The binder covered a mostly helical surface of holo-[acyl-carrier-protein] synthase from the Terrabacteria group. Arginines and glutamates lay there beside a patch of aliphatic and aromatic side chains, and an adjoining loop and helix offered histidines, a serine and exposed backbone.

Target sequence: MIKGIGLDIVEINRLAHVLSRQPRLPERILTLNEQDIFHALSEKRQLEFLAGRFAAKEAFAKAYGTGIGRHLSFHDIEIQKDEHGKPFIKSEKTKDDQVHVSITHTKEYAAAQVLIERLSS

The binder was a nanobody (VHH) of 119 residues that met this surface with all three complementarity-determining regions (CDRs) and part of its framework.

Starting design: EVQLVESGGGVVQPGGSLRLSCAASGFTDEDYQMYWYRQAAGIERELIASITTDGIPQYVDSVKGRFTISRDNSENTMYLQMNSLRAEDTGLYYCAAFNYIGGKFPLYWGQGTLVTVSS

This is the structural model for those sequences.
């Protein structure tokens, strides 16, 4: 049973502007594991990574139904990759659910879609 | 006005323990993620631990297993229990709070509390 669907699109230049004024922004959005990955990337790829993860977490928050806020923090949501490079979401908020995520970007935008479904059969 | 006030710093010998507190006030809602940062002399502040609104902690490797972050939302207070302290843990410890509202990223800082680990 589908519990929720979320979609988000982010303008990369807007995020770049926030990052230039708040250089610690990655520490707010990314989990500590994601920050390790981020810091190993080139500056150009860092911005793409941050935008993609931000879009994915916003999409997750929409699928979850609360948005980022009172019951869902950015650090509650971690995007990892499996052995084939496919992204998946790890969160204590959905440990009893199946969560699907897809992330894409262009030069100007990052977008993500999240689907949350109940594991019970 | 949002305010964060740290306390509990002091001088301790290697292997000792301290408990830091961060009292938060002035927030108009309770939905904020909180952090402990550490600043050694001549170095930029580094994030060492974070805790979500619902109490989910994360730690950098250098403090994992030695430090425990926690929060009491009824008292708007965050804590850092520091055990097995080392000389490299010496520094100024800052509390920070992050709230995300309508595409904005407000970030608030405390004034810091000094921890000195020396024999």
């Amino acid at each position: 049973m589908i519990k929720g669907i979320g979609l988000d699109i982010v303008e990369i230049n807007r995020l770049a502007h926030v990052l230039s004024r708040q250089p610690r922004l990655p520490e707010r959005i990314l989990t500590l594991n994601e920050q390790d990955i981020f810091h190993a990337l080139s500056e150009k790829r860092q911005l793409e990574f941050l935008a993609g993860r931000f879009a994915a977490k916003e999409a997750f928050a929409k699928a979850y139904g609360t948005g980022i806020g009172r019951h869902l923090s950015f650090h509650d949501i971690e995007i990892q990759k499996d052995e084939h490079g496919k992204p998946f979401i790890k969160s204590e908020k959905t440990k009893d659910d199946q969560v699907h995520v897809s992330i894409t970007h262009t030069k100007e935008y990052a977008a993500a879609q999240v689907l949350i479904e109940r594991l019970s059969s | 006005e949002v305010q964060l006030v740290e306390s509990g710093g002091g001088v301790v010998q290697p292997g000792g323990s301290l408990r830091l507190s961060c009292a938060a006030s002035g927030f108009t809602d309770e939905d904020y993620q909180m952090y402990w940062y550490r600043q050694a002399a001549g170095i930029e502040r580094e994030l060492i631990a974070s805790i979500t609104t619902d109490g989910i902690p994360q730690y950098v490797d250098s403090v994992k297993g030695r430090f425990t972050i926690s929060r009491d939302n009824s008292e708007n207070t965050m804590y850092l229990q520091m055990n097995s302290l080392r000389a490299e843990d010496t520094g100024l410890y800052y509390c920070a709070a992050f709230n995300y509202i309508g595409g904005k990223f407000p970030l608030y800082w405390g004034q810091g509390t000094l921890v000195t680990v020396s024999s």

All structures and outcomes described here were computed, and none was measured. Residues are numbered sequentially along each chain, not by an antibody scheme. Each variant was made from the best design so far and compared with it.

## Variant 1: Gln33Arg

Gln33, in CDR1, lay against target His75 and hydrogen-bonded to its backbone. Within the binder, the Gln33Arg change greatly decreased predicted affinity for the target. No reliable binding pose emerged. The longer, charged arginine probably could not fit where the neutral amide had met the backbone.

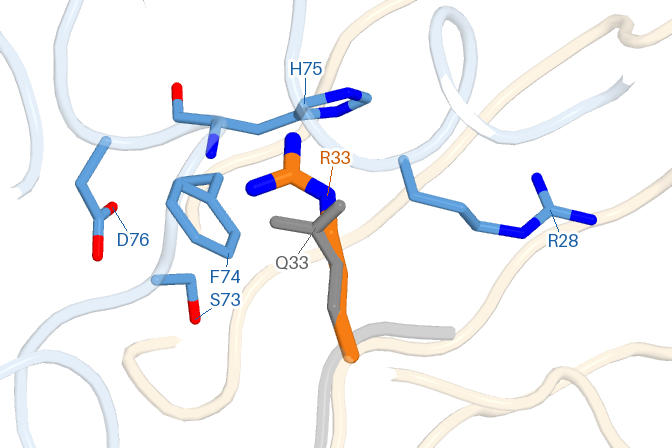
Gln33Arg laid onto the earlier design's pose near target Arg28, Phe74 and His75, with the old side chain gray, the new one orange and target residues blue. Each close-up shows one of several predicted models, with close polar atoms joined by dashes; a bond that most other predictions lack is treated as absent in the text.

## Variant 2: Tyr100Met

Tyr100, in CDR3, rested against target Phe54, Glu58, Ile68 and Phe74 and hydrogen-bonded to that glutamate. In the prediction, the Tyr100Met mutant looked like a large step backward. The binder could not be placed with confidence. Methionine is hydrophobic but has neither a ring nor a hydroxyl, and either loss may have mattered.

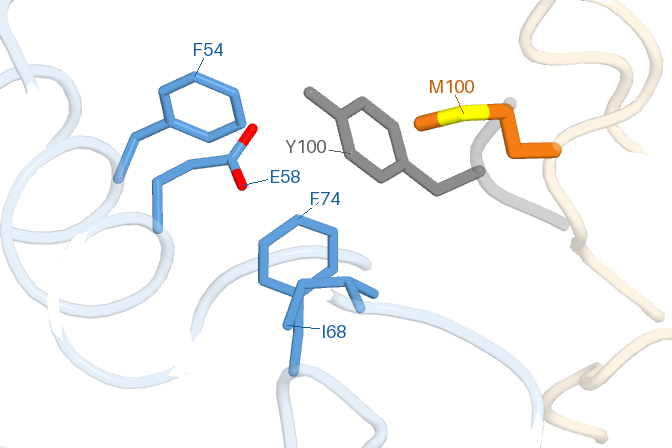
Tyr100Met laid onto the earlier pose, with target Phe54, Glu58, Ile68 and Phe74.

## Variant 3: Phe105Ile

Phe105, also in CDR3, touched target Val18, Leu25 and Phe54, while its backbone hydrogen-bonded to target Gln22. After Phe105Ile, computed affinity was much diminished relative to the best design so far. The modelled pose was uncertain. A shorter, branched side chain presumably could not span this nonpolar patch as the ring had.

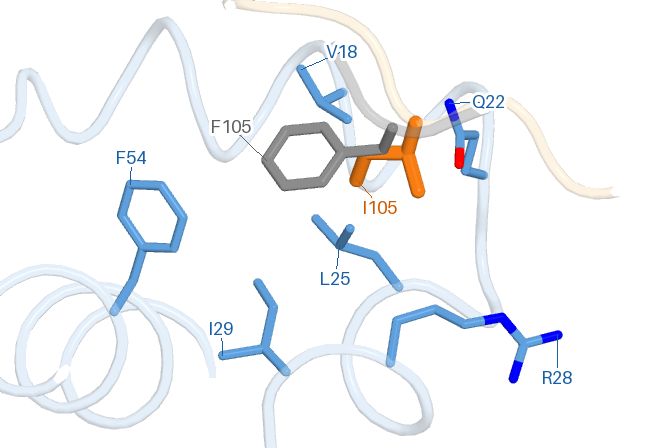
Phe105Ile laid onto the earlier pose, with target Val18, Gln22, Leu25 and Phe54.

## Variant 4: Tyr100Asn

A small amide replaced the tyrosine that bridged target Glu58 and its hydrophobic neighbors. Carrying Tyr100Asn, the binder was predicted to bind far worse than the best design so far, and it had no dependable pose. Neither a polar nor a nonpolar replacement had served, suggesting that the site favored tyrosine's combination of aromatic surface and hydrogen bonding.

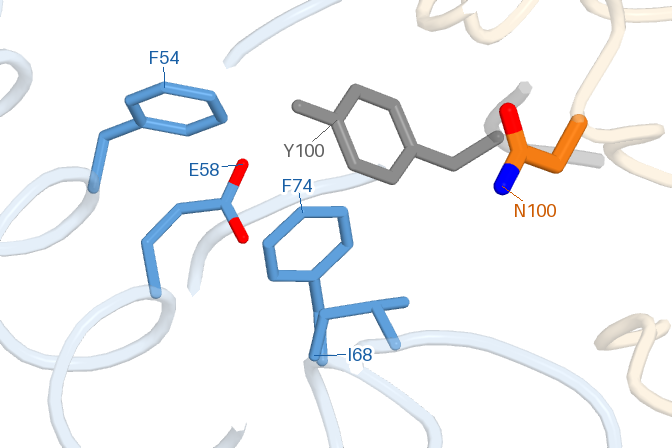
Tyr100Asn laid onto the earlier pose, with target Phe54, Glu58, Ile68 and Phe74.

## Variant 5: Ser50Arg

Ser50, in CDR2, made a hydrogen bond to target His75. With Ser50Arg in place, predicted binding fell. The arginine bonded to and lay against His75, and it also reached the backbone of target Glu27 and Leu30. Binder Gln33 and Thr52, however, lost their hold on His75, so the bulky residue may have made its bonds at its neighbors' expense.

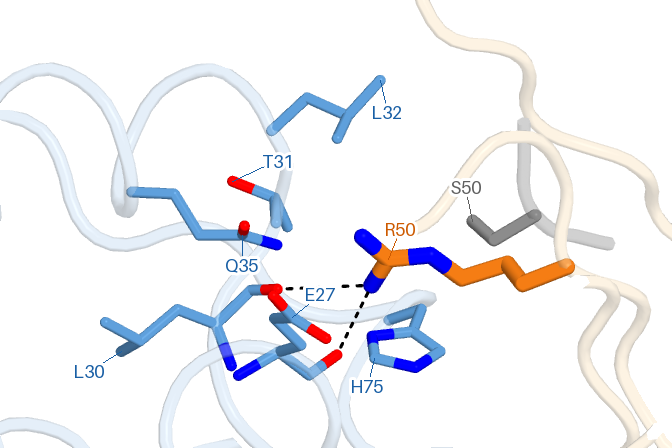
Ser50Arg with target Glu27, Leu30 and His75.

## Variant 6: Tyr35Phe

Tyr35, in CDR1, leaned on target Arg28 without hydrogen-bonding to the target. The Tyr35Phe variant was predicted to bind far more tightly, and the substitution was carried forward. Phenylalanine kept the Arg28 contact, and binder Thr53 gained a hydrogen bond to the backbone of target Arg70. A hydroxyl that sheds water without finding a new partner is costly, and its removal may explain the gain.

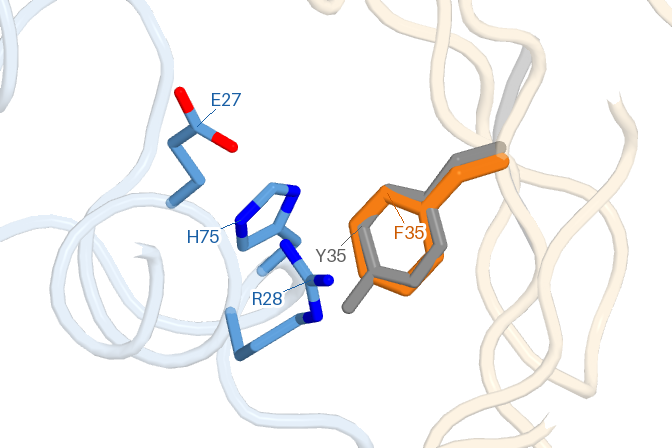
Tyr35Phe with target Glu27, Arg28 and His75.

## Variant 7: Phe35Ser

Serine replaced the new phenylalanine that lay against target Arg28. The Phe35Ser change sharply decreased the binder's computed affinity. Serine made no lasting contact with the target, and framework Tyr37 also let go of Arg28, although binder Phe105 now touched it. The ring at position 35 seemed to support the arginine and help hold it against Tyr37.

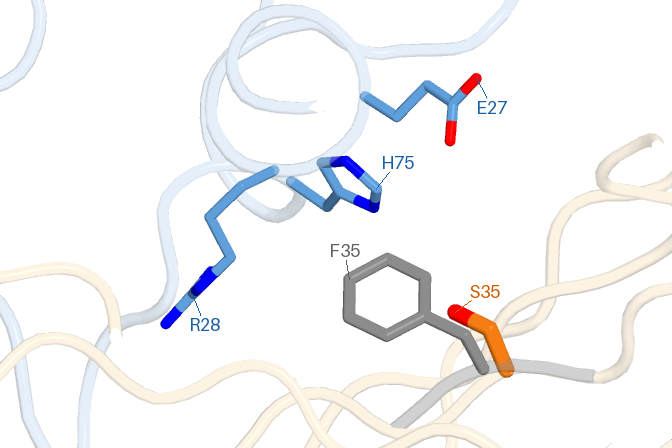
Phe35Ser with target Glu27, Arg28 and His75.

## Variant 8: Phe98Ser

Phe98, in CDR3, contacted target Arg28 and Phe74. As modelled, the Phe98Ser mutant looked like a severe setback. No trustworthy arrangement of the complex was found. Serine was probably too small and polar to fill the space beside those two side chains.

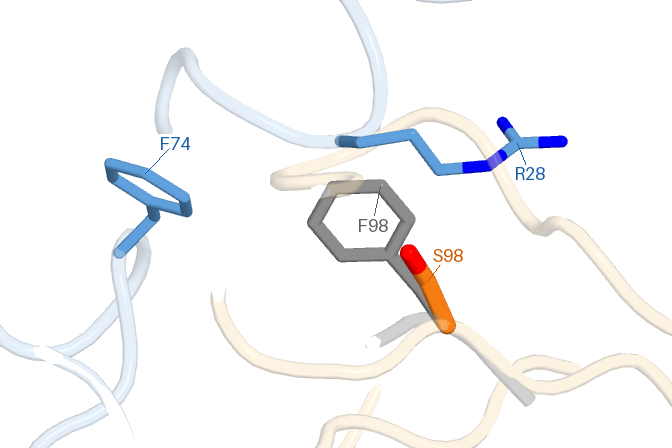
Phe98Ser laid onto the earlier pose, with target Arg28 and Phe74.

## Variant 9: Asp54His

Asp54, in CDR2, formed a salt bridge with target Lys93. Asp54His left predicted affinity greatly diminished against the best design so far. Histidine touched target His71 and Lys93 and hydrogen-bonded to the lysine, while binder Gln58 lost its bond to the backbone of target His75. A largely neutral ring appeared to be a poor exchange for a complementary charge.

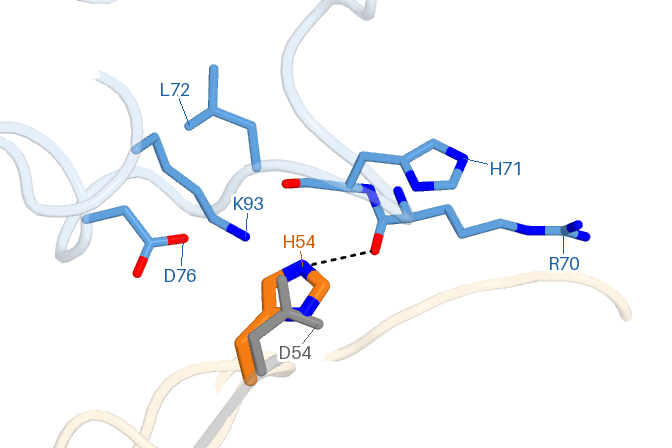
Asp54His with target His71, Asp76 and Lys93.

## Variant 10: Thr52Met

Thr52, in CDR2, nestled among target Ser73, His75 and Asp76 and hydrogen-bonded to the aspartate. Carrying Thr52Met, the binder was expected to bind far worse than the best design so far. Methionine touched only His75, and binder Gln33 lost its bonds to the backbone of target Arg28 and His75. The longer side chain probably disturbed a closely fitted polar cluster.

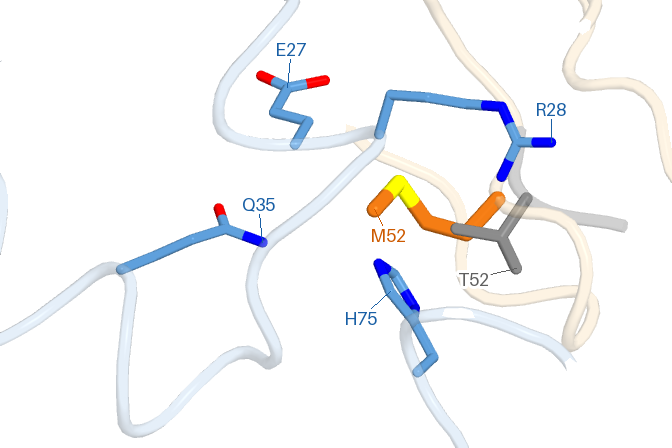
Thr52Met, with the old binder laid onto the new pose, near target Glu27, Arg28, Gln35 and His75.

## Variant 11: Asp54Leu

Leucine, similar in shape but nonpolar, replaced the aspartate paired with target Lys93. With Asp54Leu in place, computed binding fell steeply. Leucine touched only target His71, and binder Thr53 lost its hydrogen bonds to target Ser73. Both replacements at this position had removed the salt bridge, making the lost charge the likeliest shared cause.

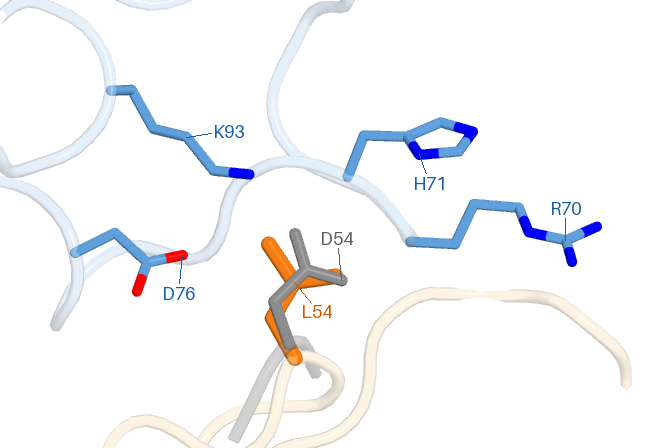
Asp54Leu with target His71, Asp76 and Lys93.

## Variant 12: Leu107Phe

Leu107, in CDR3, lay against target Arg28. The Leu107Phe variant was modelled as binding more tightly and became the best design so far. Phenylalanine touched the same residue, so the contacts alone did not explain the gain. An aromatic face may suit arginine's flat, positively charged end better than an aliphatic group does.

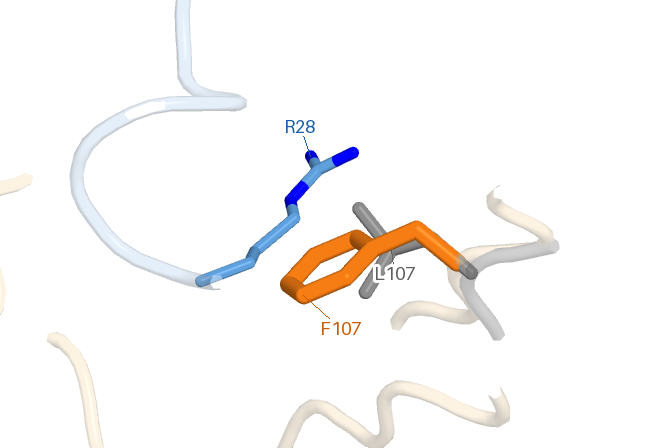
Leu107Phe with target Arg28.

## Variant 13: Gln58Glu

Gln58, in CDR2, rested on target Thr31 and Leu32 and hydrogen-bonded to the backbone of Leu32 and His75. The Gln58Glu change did not appreciably alter predicted affinity and was not kept. Glutamate preserved the Thr31 and Leu32 contacts and bonded to the His75 side chain instead, while coming close to the like charge of target Glu78. Its similar shape probably allowed it to do much the same job.

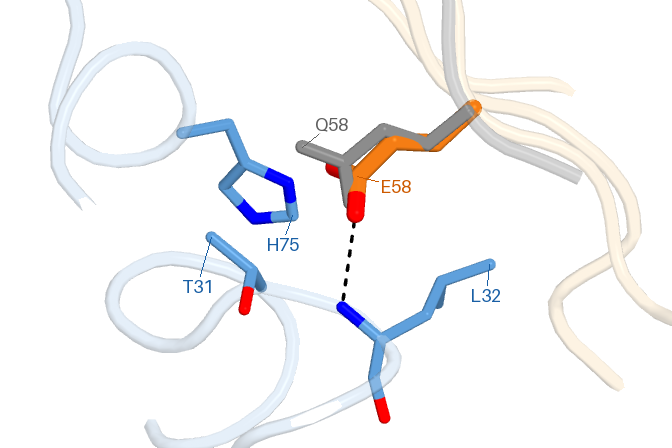
Gln58Glu with target Thr31, Leu32 and His75.

## Variant 14: Phe98Ile

Isoleucine replaced the CDR3 ring that met target Arg28 and Phe74. By prediction, the Phe98Ile mutant looked like a long step backward. Its position on the target was unresolved, as with serine. Hydrophobic character alone was apparently insufficient, which pointed to the size or flatness of the ring.

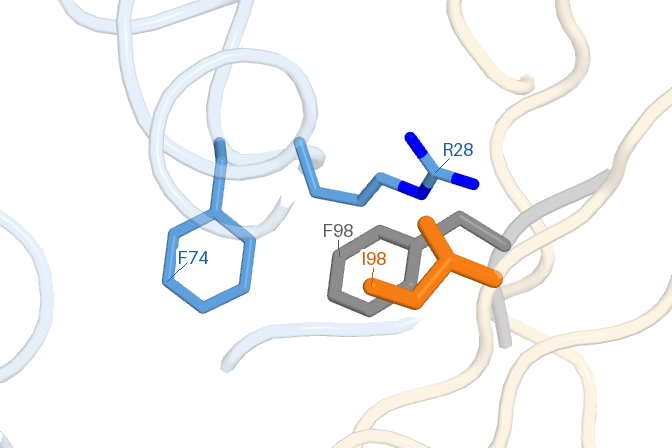
Phe98Ile with target Arg28 and Phe74.

## Variant 15: Gln58His

Histidine replaced the glutamine that linked target Thr31 and Leu32 with His75. After Gln58His, modelled affinity was diminished relative to the best design so far. Histidine touched His75 and bonded to its backbone but gave up Thr31 and Leu32, and binder Thr52 lost its bond to target Asp76. The ring probably could not bridge the two target segments as glutamine and glutamate had.

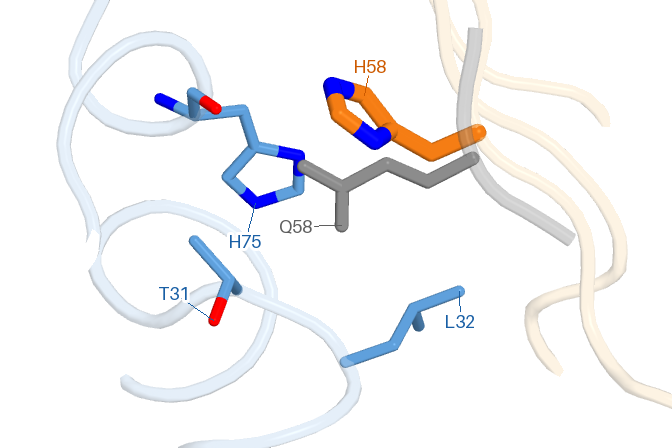
Gln58His with target Thr31, Leu32 and His75.

## Variant 16: Pro106Arg

Pro106, in CDR3, had no persistent contact with the target. Carrying Pro106Arg, the binder was predicted to bind better than the best design so far, and the substitution was kept. Arginine made no stable contact either, but its neighbors changed theirs. Binder Phe98 reached target Leu25, binder Tyr100 hydrogen-bonded to target Arg14, and binder Phe105 touched target Leu15 while losing its backbone bond to target Gln22. The effect seemed indirect, perhaps because removing proline's backbone constraint let the loop settle differently.

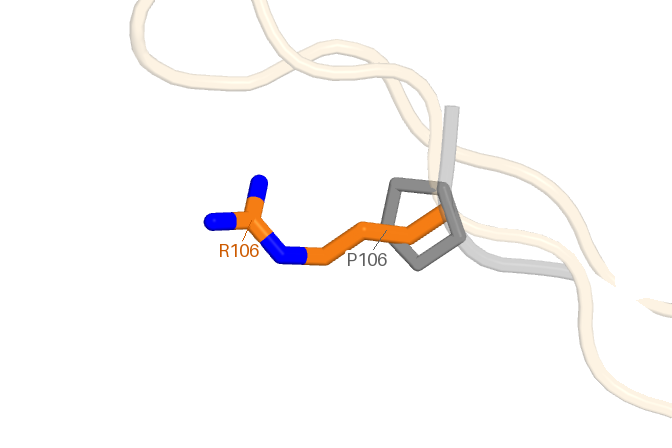
Pro106Arg, with no target residue close enough to be drawn.

## Variant 17: Gln33Tyr

Binder Gln33 by now hydrogen-bonded to the backbone of target Arg28, Phe74 and His75 and lay against Ser73 and His75. In the computed comparison, the Gln33Tyr mutant looked like a step backward. Tyrosine kept the packing but only the bond to Arg28, and binder Thr52 and Thr53 lost contacts nearby. A hydroxyl on a bulky ring probably could not reproduce the amide's pattern of bonds.

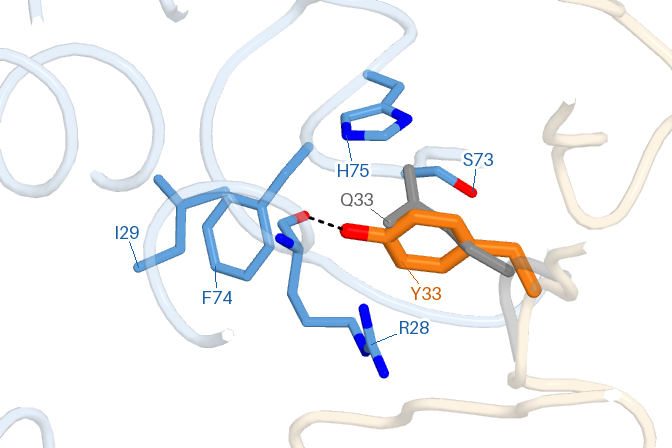
Gln33Tyr with target Arg28, Ser73, Phe74 and His75.

## Variant 18: Gln33Asn

Asparagine kept the amide that had bonded to the target backbone at Arg28, Phe74 and His75, on a side chain one carbon shorter. The Gln33Asn variant was predicted to bind far more loosely. It merely grazed target Ser73, and binder Ser50 and Thr52 lost contact with target His75. Together with arginine and tyrosine, this suggested that the site needed an amide at glutamine's reach.

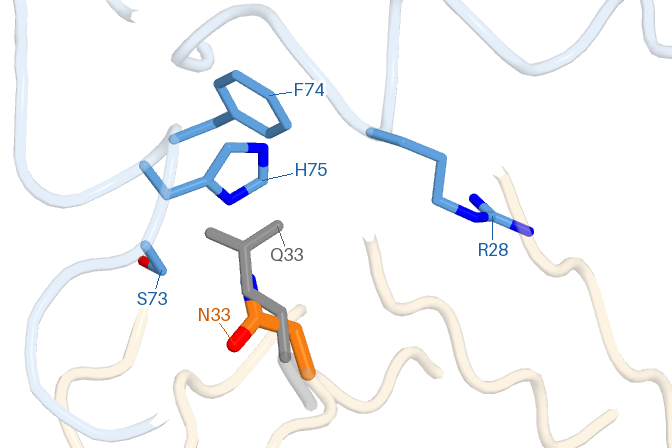
Gln33Asn with target Arg28, Ser73, Phe74 and His75.

## Variant 19: Gln58Glu with Arg106 present

Gln58Glu was tried again in the design carrying Arg106, where the glutamine still joined target Thr31, Leu32 and His75. The change left predicted affinity about the same and was not carried forward. Glutamate again held Thr31 and Leu32 and bonded to the His75 side chain. Hydrogen bonds from binder Ser50 to target His75 and from binder Thr52 to target Asp76 disappeared without evident cost, which the contacts did not fully explain.

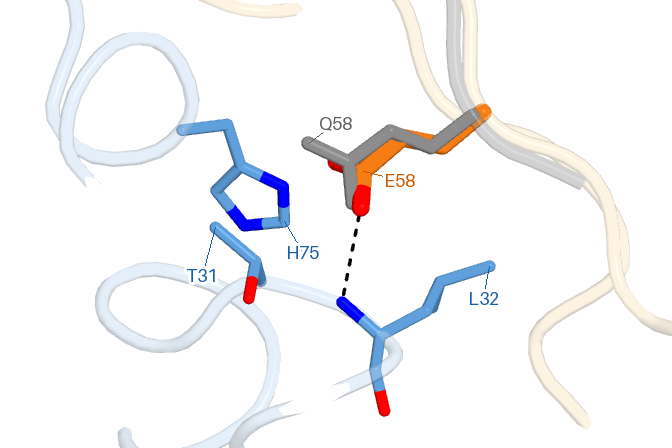
Gln58Glu with target Thr31, Leu32 and His75.

## The best design and the target's preferences

The best design overall carried Tyr35Phe, Pro106Arg and Leu107Phe. It was predicted to bind far better than the starting design, and its interface was modelled with confidence.

Final design: EVQLVESGGGVVQPGGSLRLSCAASGFTDEDYQMFWYRQAAGIERELIASITTDGIPQYVDSVKGRFTISRDNSENTMYLQMNSLRAEDTGLYYCAAFNYIGGKFRFYWGQGTLVTVSS

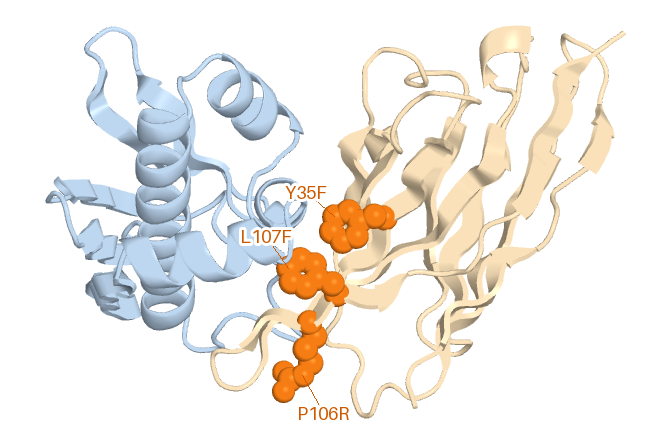
The whole final complex, with the target pale blue, the binder pale orange and the side chains that differ from the start as orange spheres.

The predictions favored aromatic rings around target Arg28, with phenylalanine at binder positions 35, 98 and 107. Framework Tyr37 also touched this arginine, although it was never varied. On the neighboring hydrophobic patch, they favored binder Phe105 against target Val18, Leu25 and Phe54, and binder Tyr100, which combined packing with hydrogen bonds to target Arg14 and Glu58. Arginine was preferred to proline at binder position 106, possibly through its effect on the loop.

Around target His75, the predictions favored polar residues of closely matched size: binder Gln33 to reach the target backbone, and compact Ser50 and Thr52 beside it. Binder position 54 did best with aspartate opposite target Lys93, and binder position 58 accepted either glutamine or glutamate but fared worse with histidine.

The changes to avoid, by these predictions, were replacing the interface rings with small or aliphatic side chains, leaving a hydroxyl on the ring at binder position 35, removing the charge of Asp54, shortening Gln33, and crowding target His75 with bulky residues.